# Shaping a minibinder interface on a DUF6848 domain-containing protein

The site on this target, a DUF6848 domain-containing protein from Eubacteriales, mixes many acidic side chains with a few nonpolar ones and stretches of exposed backbone. A binder has to cover the nonpolar surface while leaving charged and polar groups either partnered or in water.

Target sequence: MKKKYTGNGQKIYTITNTVAVDDDTEEEFTFLFRKPKPASYDRYVKTISNSASKASKTFAFDNIIDEQRDELKDTLEEYPAMAISLADKLLRMLGLADTTSVKKL

Starting 90-residue minibinder: SELEKKIEGMSFLEGLKFMVETLEEGDIDTLIEALDHFKDHPLLKRKYKYIKAYVKKLAEADPDSKEAGNLFLVIKPTLQNLIKKAKRQQ

The predicted pose of the binder on its target:
């Protein structure tokens, strides 16, 4: 009997990063993350001044779904700067915005 | 078998579309057979081991679980992106 999959990753966020391999070729990476908890965010903030690279990598591994830890590890070995992109997108889940408006009355 | 002969007759693009169909139907054994047939294709070979691991875990998971939902949301977009890449190479 064929299975029908109805469970989904509610409160799971999809992050897709595209890496240019050459001028005409791109490779896409799709990772699923939980929304970071306050403790994970606090750790990121406390450690980023020491090493942005290590802080970003740790932040990503704190929040990746368990099923993708191996793929994330291998990807960051090949494309280490992706950790910074992933951390930025995780911060956006916590309220980081590109633009903030303040109106004076 | 008839399934093996059917898969052997598919192009890579046809195979990817077939994989998405079998995933959506929950026919995991057929999905694995199609995936294995194309495992050395240049567009798939880097991702093959991860997709296969995800598909195997999906087969073992409770269909209503959070884990099954997560795995489905990883596998399907990955195959769909490969379909887009395969179309560009035609």
């Amino acid at each position: 009997m064929k299975k029908k999959y109805t469970g989904n990753g509610q409160k799971i966020y999809t992050i897709t990063n595209t890496v240019a391999v050459d001028d005409d070729t791109e490779e896409e990476f799709t990772f699923l993350f939980r929304k970071p908890k306050p403790a994970s965010y606090d750790r990121y903030v406390k450690t980023i001044s020491n090493s942005a690279s290590k802080a970003s990598k740790t932040f990503a591994f704190d929040n990746i779904i368990d099923e993708q830890r191996d793929e994330l590890k291998d990807t960051l070995e090949e494309y280490p700067a992706m950790a910074i992109s992933l951390a930025d997108k995780l911060l956006r889940m916590l309220g980081l915005a590109d633009t903030t408006s303040v109106k004076k009355l | 078998s008839e399934l093996e002969k059917k898969i052997e007759g598919m192009s890579f693009l046809e195979g990817l579309k077939f994989m998405v169909e079998t995933l959506e139907e929950g026919d995991i054994d057929t999905l694995i057979e199609a995936l294995d047939h194309f495992k050395d294709h240049p567009l798939l070979k880097r991702k093959y081991k991860y997709i296969k691991a995800y598909v195997k875990k999906l087969a073992e998971a409770d269909p209503d679980s959070k884990e099954a939902g997560n795995l489905f949301l990883v596998i399907k977009p990955t195959l769909q992106n490969l379909i887009k890449k395969a179309k560009r190479q035609q």

All structures and outcomes here came from computational prediction, with nothing measured in an assay. In each round, replacements were made in the parent, the best binder so far, and the variant was compared with it.

## The contacts around target Tyr5

In round 1, L23I and I28R left predicted binding about the same. Binder Ile28 in helix 3 had rested against target Tyr5, which Leu23 in helix 2 only grazed. Neither new residue held a steady contact, and the backbone hydrogen bond from binder Gly26 to target Lys3 disappeared, suggesting that these contacts were dispensable. The parent was retained.

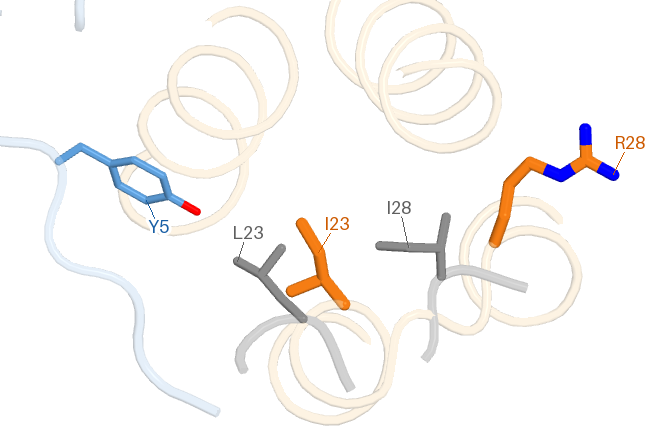
L23I and I28R beside target Tyr5, with old side chains gray, new ones orange and target residues blue. Only one of the repeated predictions is pictured each time, with dashes for its possible hydrogen bonds; the text goes by what most predictions agree on, which may be fewer bonds.

## Helices 4 and 5 and the neighboring loops

Predicted binding was far weaker with Y54K and L73A in round 2. Binder Tyr54 had lain against target Gln68 and hydrogen-bonded to Glu71, while binder Leu73 brushed target Gly9 and Leu32. The variant could not be placed reliably. Lysine's charge might suit this acidic patch, but the pair removed an aromatic ring and nonpolar bulk together.

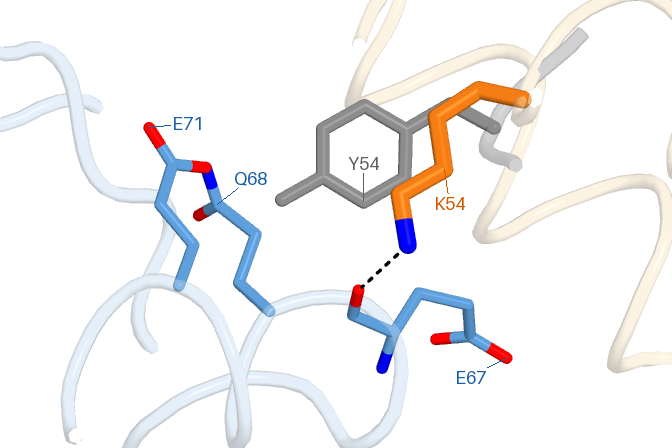
Y54K near target Glu67, Gln68 and Glu71.

Round 3 combined G26D, R46H and V74E and scored far below the parent, with no dependable binding pose. Binder Arg46 had formed salt bridges with target Glu27 and Glu78, and binder Val74 had covered target Leu32 and Gln68. Removing a positive charge while adding two carboxylates plausibly made a poor match for an acidic surface.

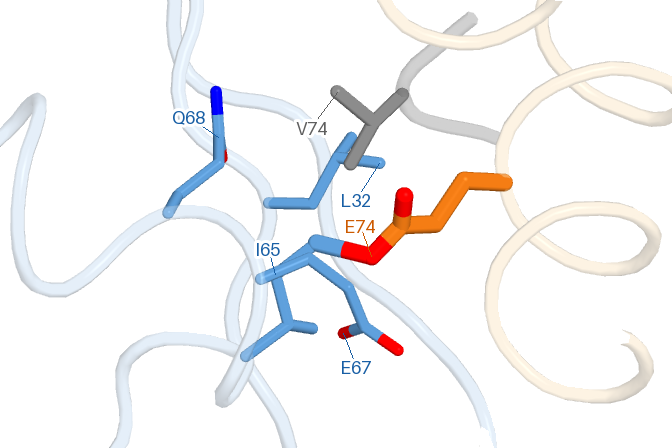
V74E among target Leu32, Ile65, Glu67 and Gln68.

D27F, K47Y, N70V and V74Q, in round 4, were predicted to weaken binding greatly. They removed the charge pairing binder Lys47 with target Glu27 and altered the side chains facing target Lys2, Ile65 and Leu32. The resulting pose was too uncertain to separate these effects.

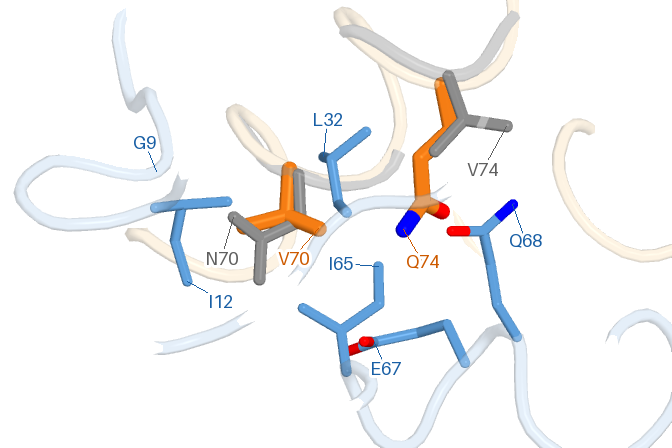
N70V and V74Q overlaid on the parent's pose near target Leu32, Ile65 and Gln68.

The round 5 variant, with L23W, Y54L and D64S, was predicted to bind more weakly. Binder Leu54 lacked the hydroxyl that had bonded to target Glu71 and only skimmed target Glu67. Binder Ser64 lost aspartate's hydrogen bond to target Thr6, and the bulky binder Trp23 still hardly reached target Tyr5. The missing hydrogen bonds may explain the decline.

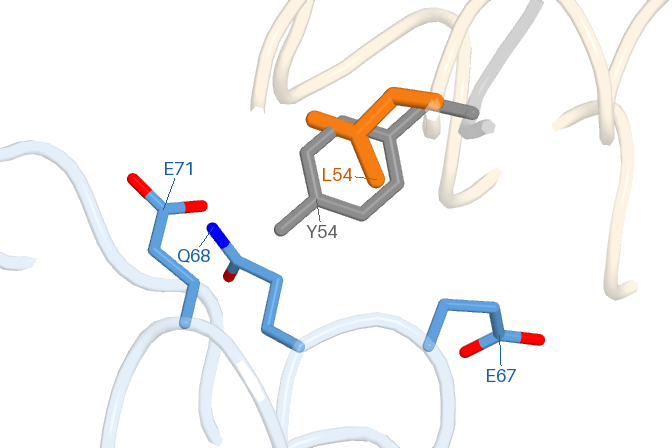
Y54L beside target Glu67, Gln68 and Glu71.

In round 6, A68M, L71I and K85E were predicted to diminish binding sharply, and no reliable complex emerged. Binder Leu71 had leaned on target Glu67, and binder Lys85 had hydrogen-bonded to the backbone of target Glu26. A charged glutamate cannot donate that bond and might be repelled by this acidic stretch.

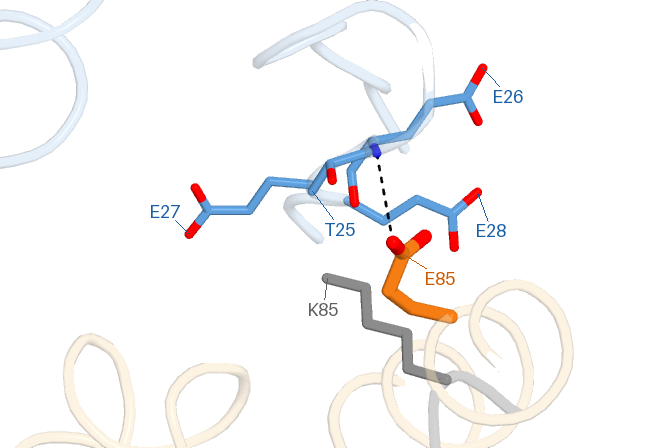
K85E alongside target Thr25, Glu26, Glu27 and Glu28.

With L58D, N70L and V74K, round 7 scored far below the parent and gave no trustworthy pose. Binder Leu58, Asn70 and Val74 had contacted target Tyr5, Ile65 and Leu32, respectively. Two nonpolar contact residues became charged, which probably made them costly to bury.

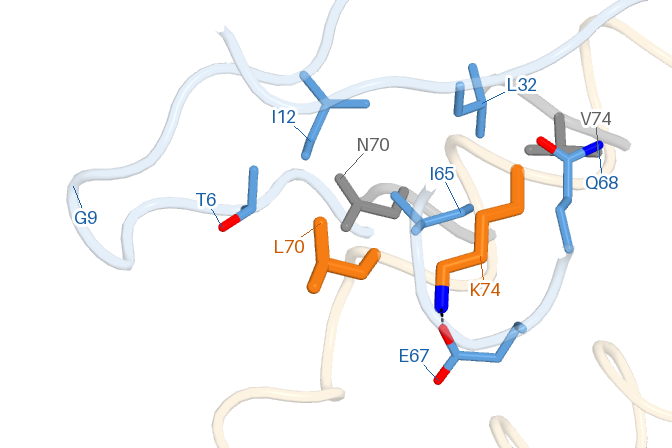
N70L and V74K near target Leu32, Ile65, Glu67 and Gln68.

Round 8 introduced L58P, S65D and G69S, and predicted binding was much weaker. Binder Ser65 and Gly69 had only lightly touched the target loop around Asn8. Proline took the place of a residue contacting target Tyr5 and may have distorted binder helix 4, although the pose was too uncertain to show this.

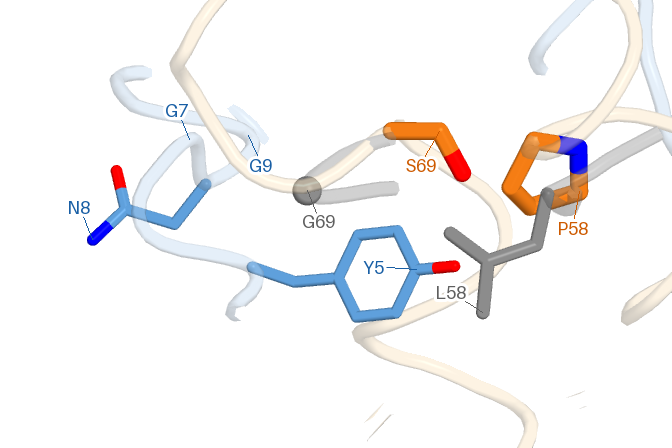
G69S and L58P overlaid on the parent's pose near target Tyr5, Gly7 and Asn8.

## The rim of the site and the target's Asn8 loop

P63Y and N81Y made little difference to predicted binding in round 9. Binder Tyr63 met target Tyr5 as proline had. Binder Tyr81 lay against target Glu28 and bonded to the backbone there and at Glu26. Lost contacts from binder Gly26 and Ile28 may have offset these additions, and the starting design remained the parent.

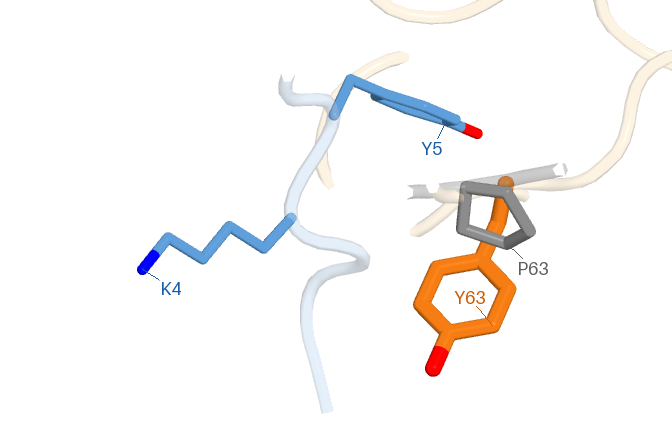
P63Y next to target Lys4 and Tyr5.

In round 10, E60K and G69S were predicted to strengthen binding. Where glycine had made only glancing contact, binder Ser69 nestled against target Asn8 and hydrogen-bonded to its side chain and backbone. Binder Asp27 also gained a salt bridge to target Lys2. Position 60 had no steady contact either way, though its charge reversal could have helped at a distance. Both replacements were carried forward, and the result suggested that serine was not the main liability in round 8.

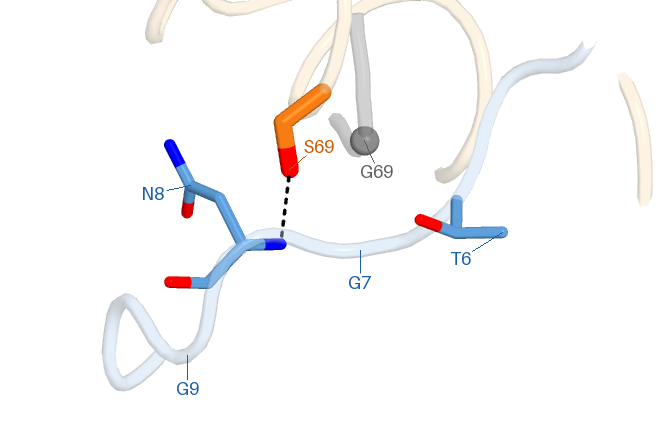
G69S beside target Thr6, Gly7, Asn8 and Gly9.

## The target's acidic helix and the surface beside it

The round 11 variant, carrying I28M, Y50H, D64N and K66E, was predicted to bind more tightly and became the parent. Binder His50 preserved tyrosine's packing against target Glu71 and Asp74 and its hydrogen bond to Asp74. Binder Glu66 bonded to target Asn8, whereas lysine had merely grazed target Gln10. Binder Met28 loosened the contact with target Tyr5, Asn64 had no steady partner, and links to target Lys2 and Lys3 were lost. The Asn8 contact was the clearest addition, but its contribution was not isolated.

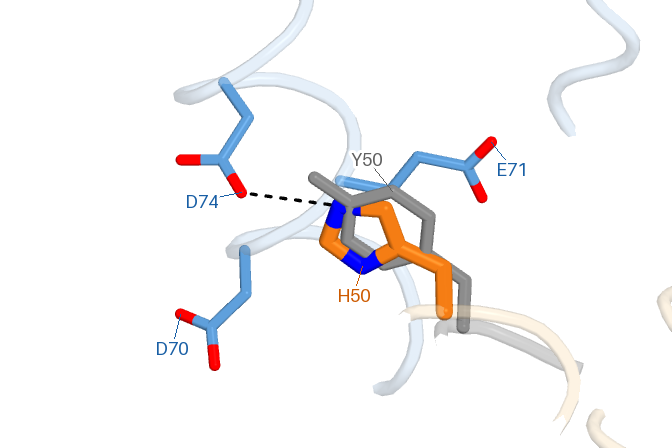
Y50H facing target Asp70, Glu71 and Asp74.

Y54L, N70I and F72Y scored far below the new parent in round 12, without a credible pose. Binder Tyr54 and Asn70 had hydrogen-bonded to target Glu71 and Glu67, which leucine and isoleucine cannot do. Leaving those carboxylates unpartnered was a plausible cost.

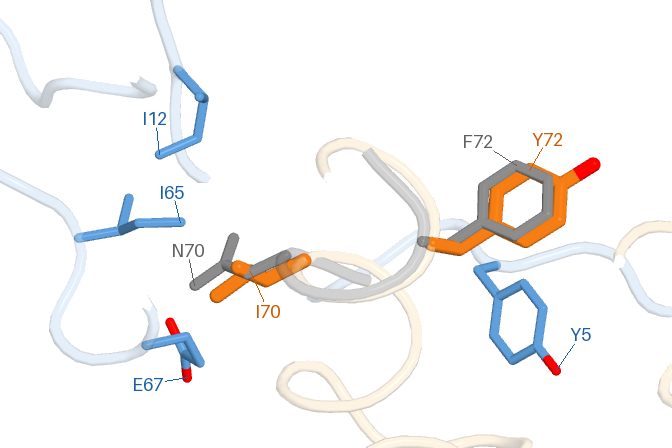
N70I and F72Y overlaid on the parent's pose near target Tyr5, Ile65 and Glu67.

Round 13 brought S69Y, N70R, L71K and F72V, which were predicted to diminish binding severely. In the parent, these consecutive helix 5 residues had engaged target Gly7, Ile65, Glu67 and Tyr5. No reliable pose remained despite the added positive charge, perhaps because the larger side chains crowded a close fit.

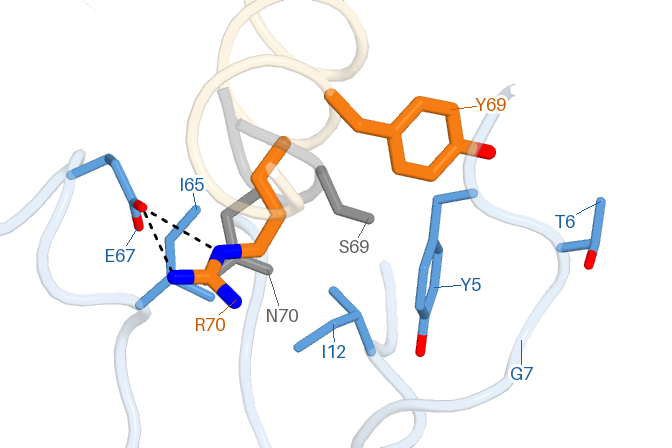
N70R and S69Y near target Gly7, Ile65 and Glu67.

After Y54R, E66N and F72D in round 14, predicted binding was weaker. Binder Arg54 formed salt bridges with target Asp70 and Glu71, while binder Asn66 stayed on target Asn8. However, binder Asp72 put a carboxylate where phenylalanine had met target Tyr5, and binder Val74 and Lys85 lost their contacts with target Leu32 and Glu26. These costs may have outweighed the new ion pairs.

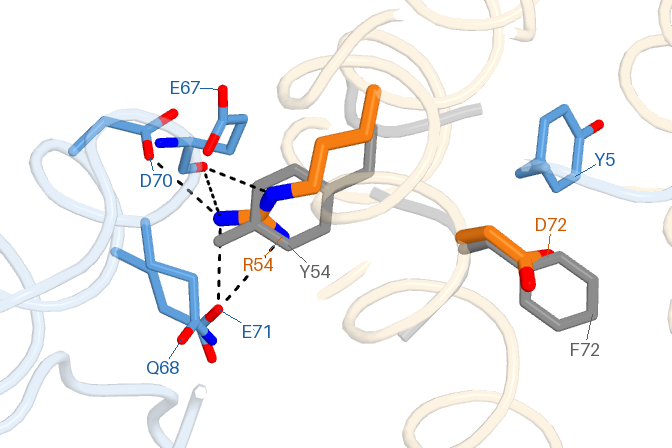
Y54R and F72D with target Tyr5, Asp70 and Glu71.

In round 15, R46K, Y54R, E66K and F72Y were predicted to weaken binding greatly. Binder Arg46 had engaged target Glu27, Glu78 and Tyr79, but lysine held none of them despite its equal charge. Binder Lys66 gave up the bond to target Asn8, and binder Lys47 lost its salt bridge. Pairing binder Arg54 with target Glu71 and keeping a ring against target Tyr5 apparently did not compensate.

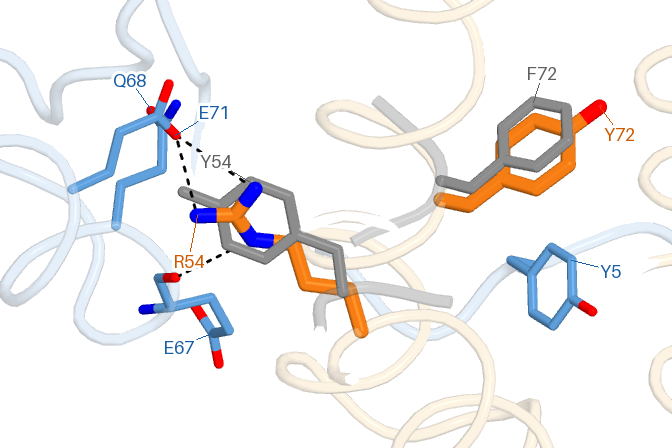
Y54R and F72Y with target Tyr5, Glu67 and Glu71.

## The patch at target Leu32 and Ile65

F72M, V74L and K76M were predicted to boost binding in round 16, and all were kept. Binder Leu74 retained valine's contacts with target Leu32 and Gln68 and also reached Ile65 and Glu67. Neither methionine touched the target steadily, so position 72 lost its contact with target Tyr5. Fuller packing by leucine was a reasonable explanation, although it was not tested alone.

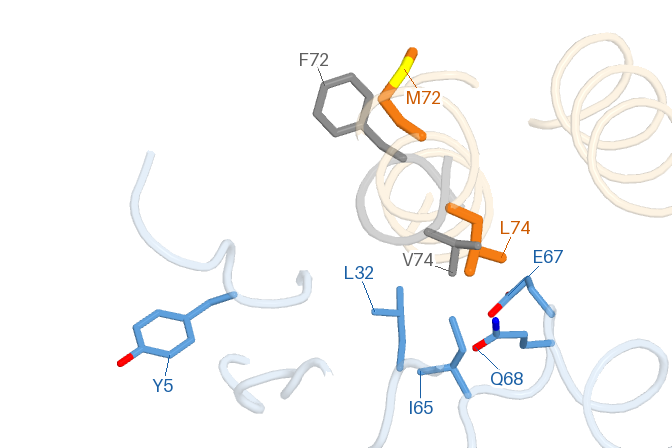
V74L and F72M with target Tyr5, Leu32, Ile65, Glu67 and Gln68.

Round 17, with L43I, L74A and P77V, scored about level with the parent and was not adopted. Binder Ala74 touched only target Gln68, while binder Val77 gained a contact with target Thr30 and position 43 stayed off the interface. Renewed contacts with target Lys3 and Tyr5 may also have balanced the loss of leucine.

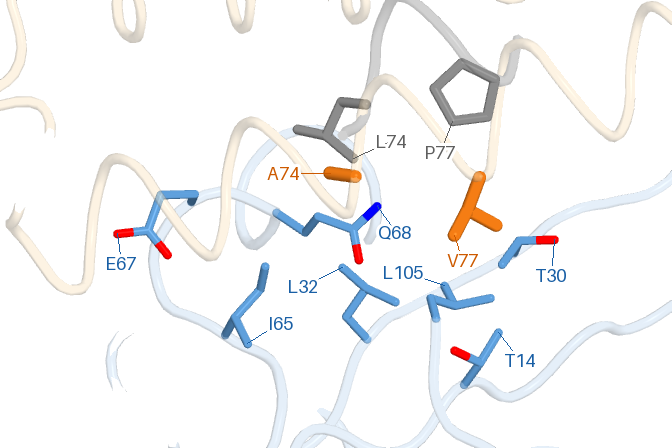
L74A and P77V near target Thr30, Leu32, Ile65 and Gln68.

With H50Y, N70D and L74F, the round 18 variant was predicted to bind far more weakly and could not be placed with confidence. Tyrosine at binder position 50 had been tolerated earlier, making the other replacements likelier causes. Binder Asp70 would set a negative charge against target Glu67, asparagine's hydrogen-bond partner, and phenylalanine may have been too bulky for leucine's place.

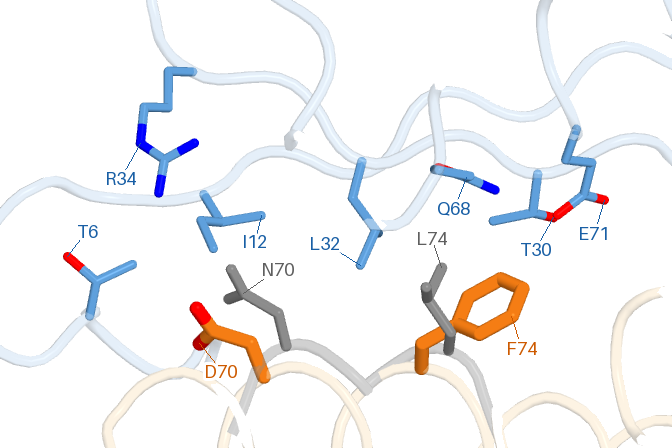
L74F and N70D overlaid on the parent's pose near target Leu32, Arg34 and Gln68.

## The whole interface

The best design came from round 16, and its predicted binding was far stronger than that of the start, in a confidently modelled complex. It carried I28M, Y50H, E60K, D64N, K66E, G69S, F72M, V74L and K76M.

Final sequence: SELEKKIEGMSFLEGLKFMVETLEEGDMDTLIEALDHFKDHPLLKRKYKHIKAYVKKLAKADPNSEEASNLMLLIMPTLQNLIKKAKRQQ

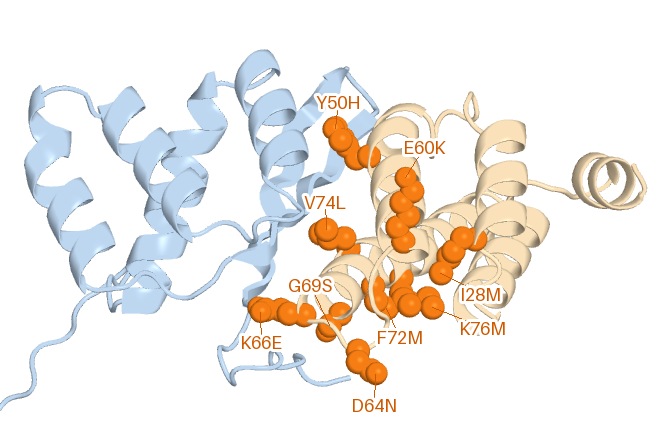
The final complex, with the target pale blue, the binder pale orange and side chains that differ from the start as orange spheres.

The predictions favored a binder whose helix 4 met the target's carboxylates with positive charges and hydrogen-bonding rings. In the final model, binder Arg46, Lys47 and Lys49 paired with target Glu78, Glu27 and Asp74, while binder His50 and Tyr54 bonded to target Asp74 and Glu71.

On helix 5, they favored aliphatic packing, with binder Leu73 and Leu74 over target Leu32 and binder Leu71 against target Glu67. Polar binder residues completed the face: a small serine at 69, Asn70 bonded to target Glu67, Asn81 bonded to target Glu28, and Glu66 paired in this model with target Arg34. Contacts near target Lys2, Lys3 and Tyr5 appeared more expendable.

The predictions disfavored variants that replaced binder Arg46, Tyr54 or Asn70, put aspartate or proline at 58, or placed a charged, polar or aromatic side chain at 74. Because every round combined replacements, these preferences remain inferences from recurring patterns.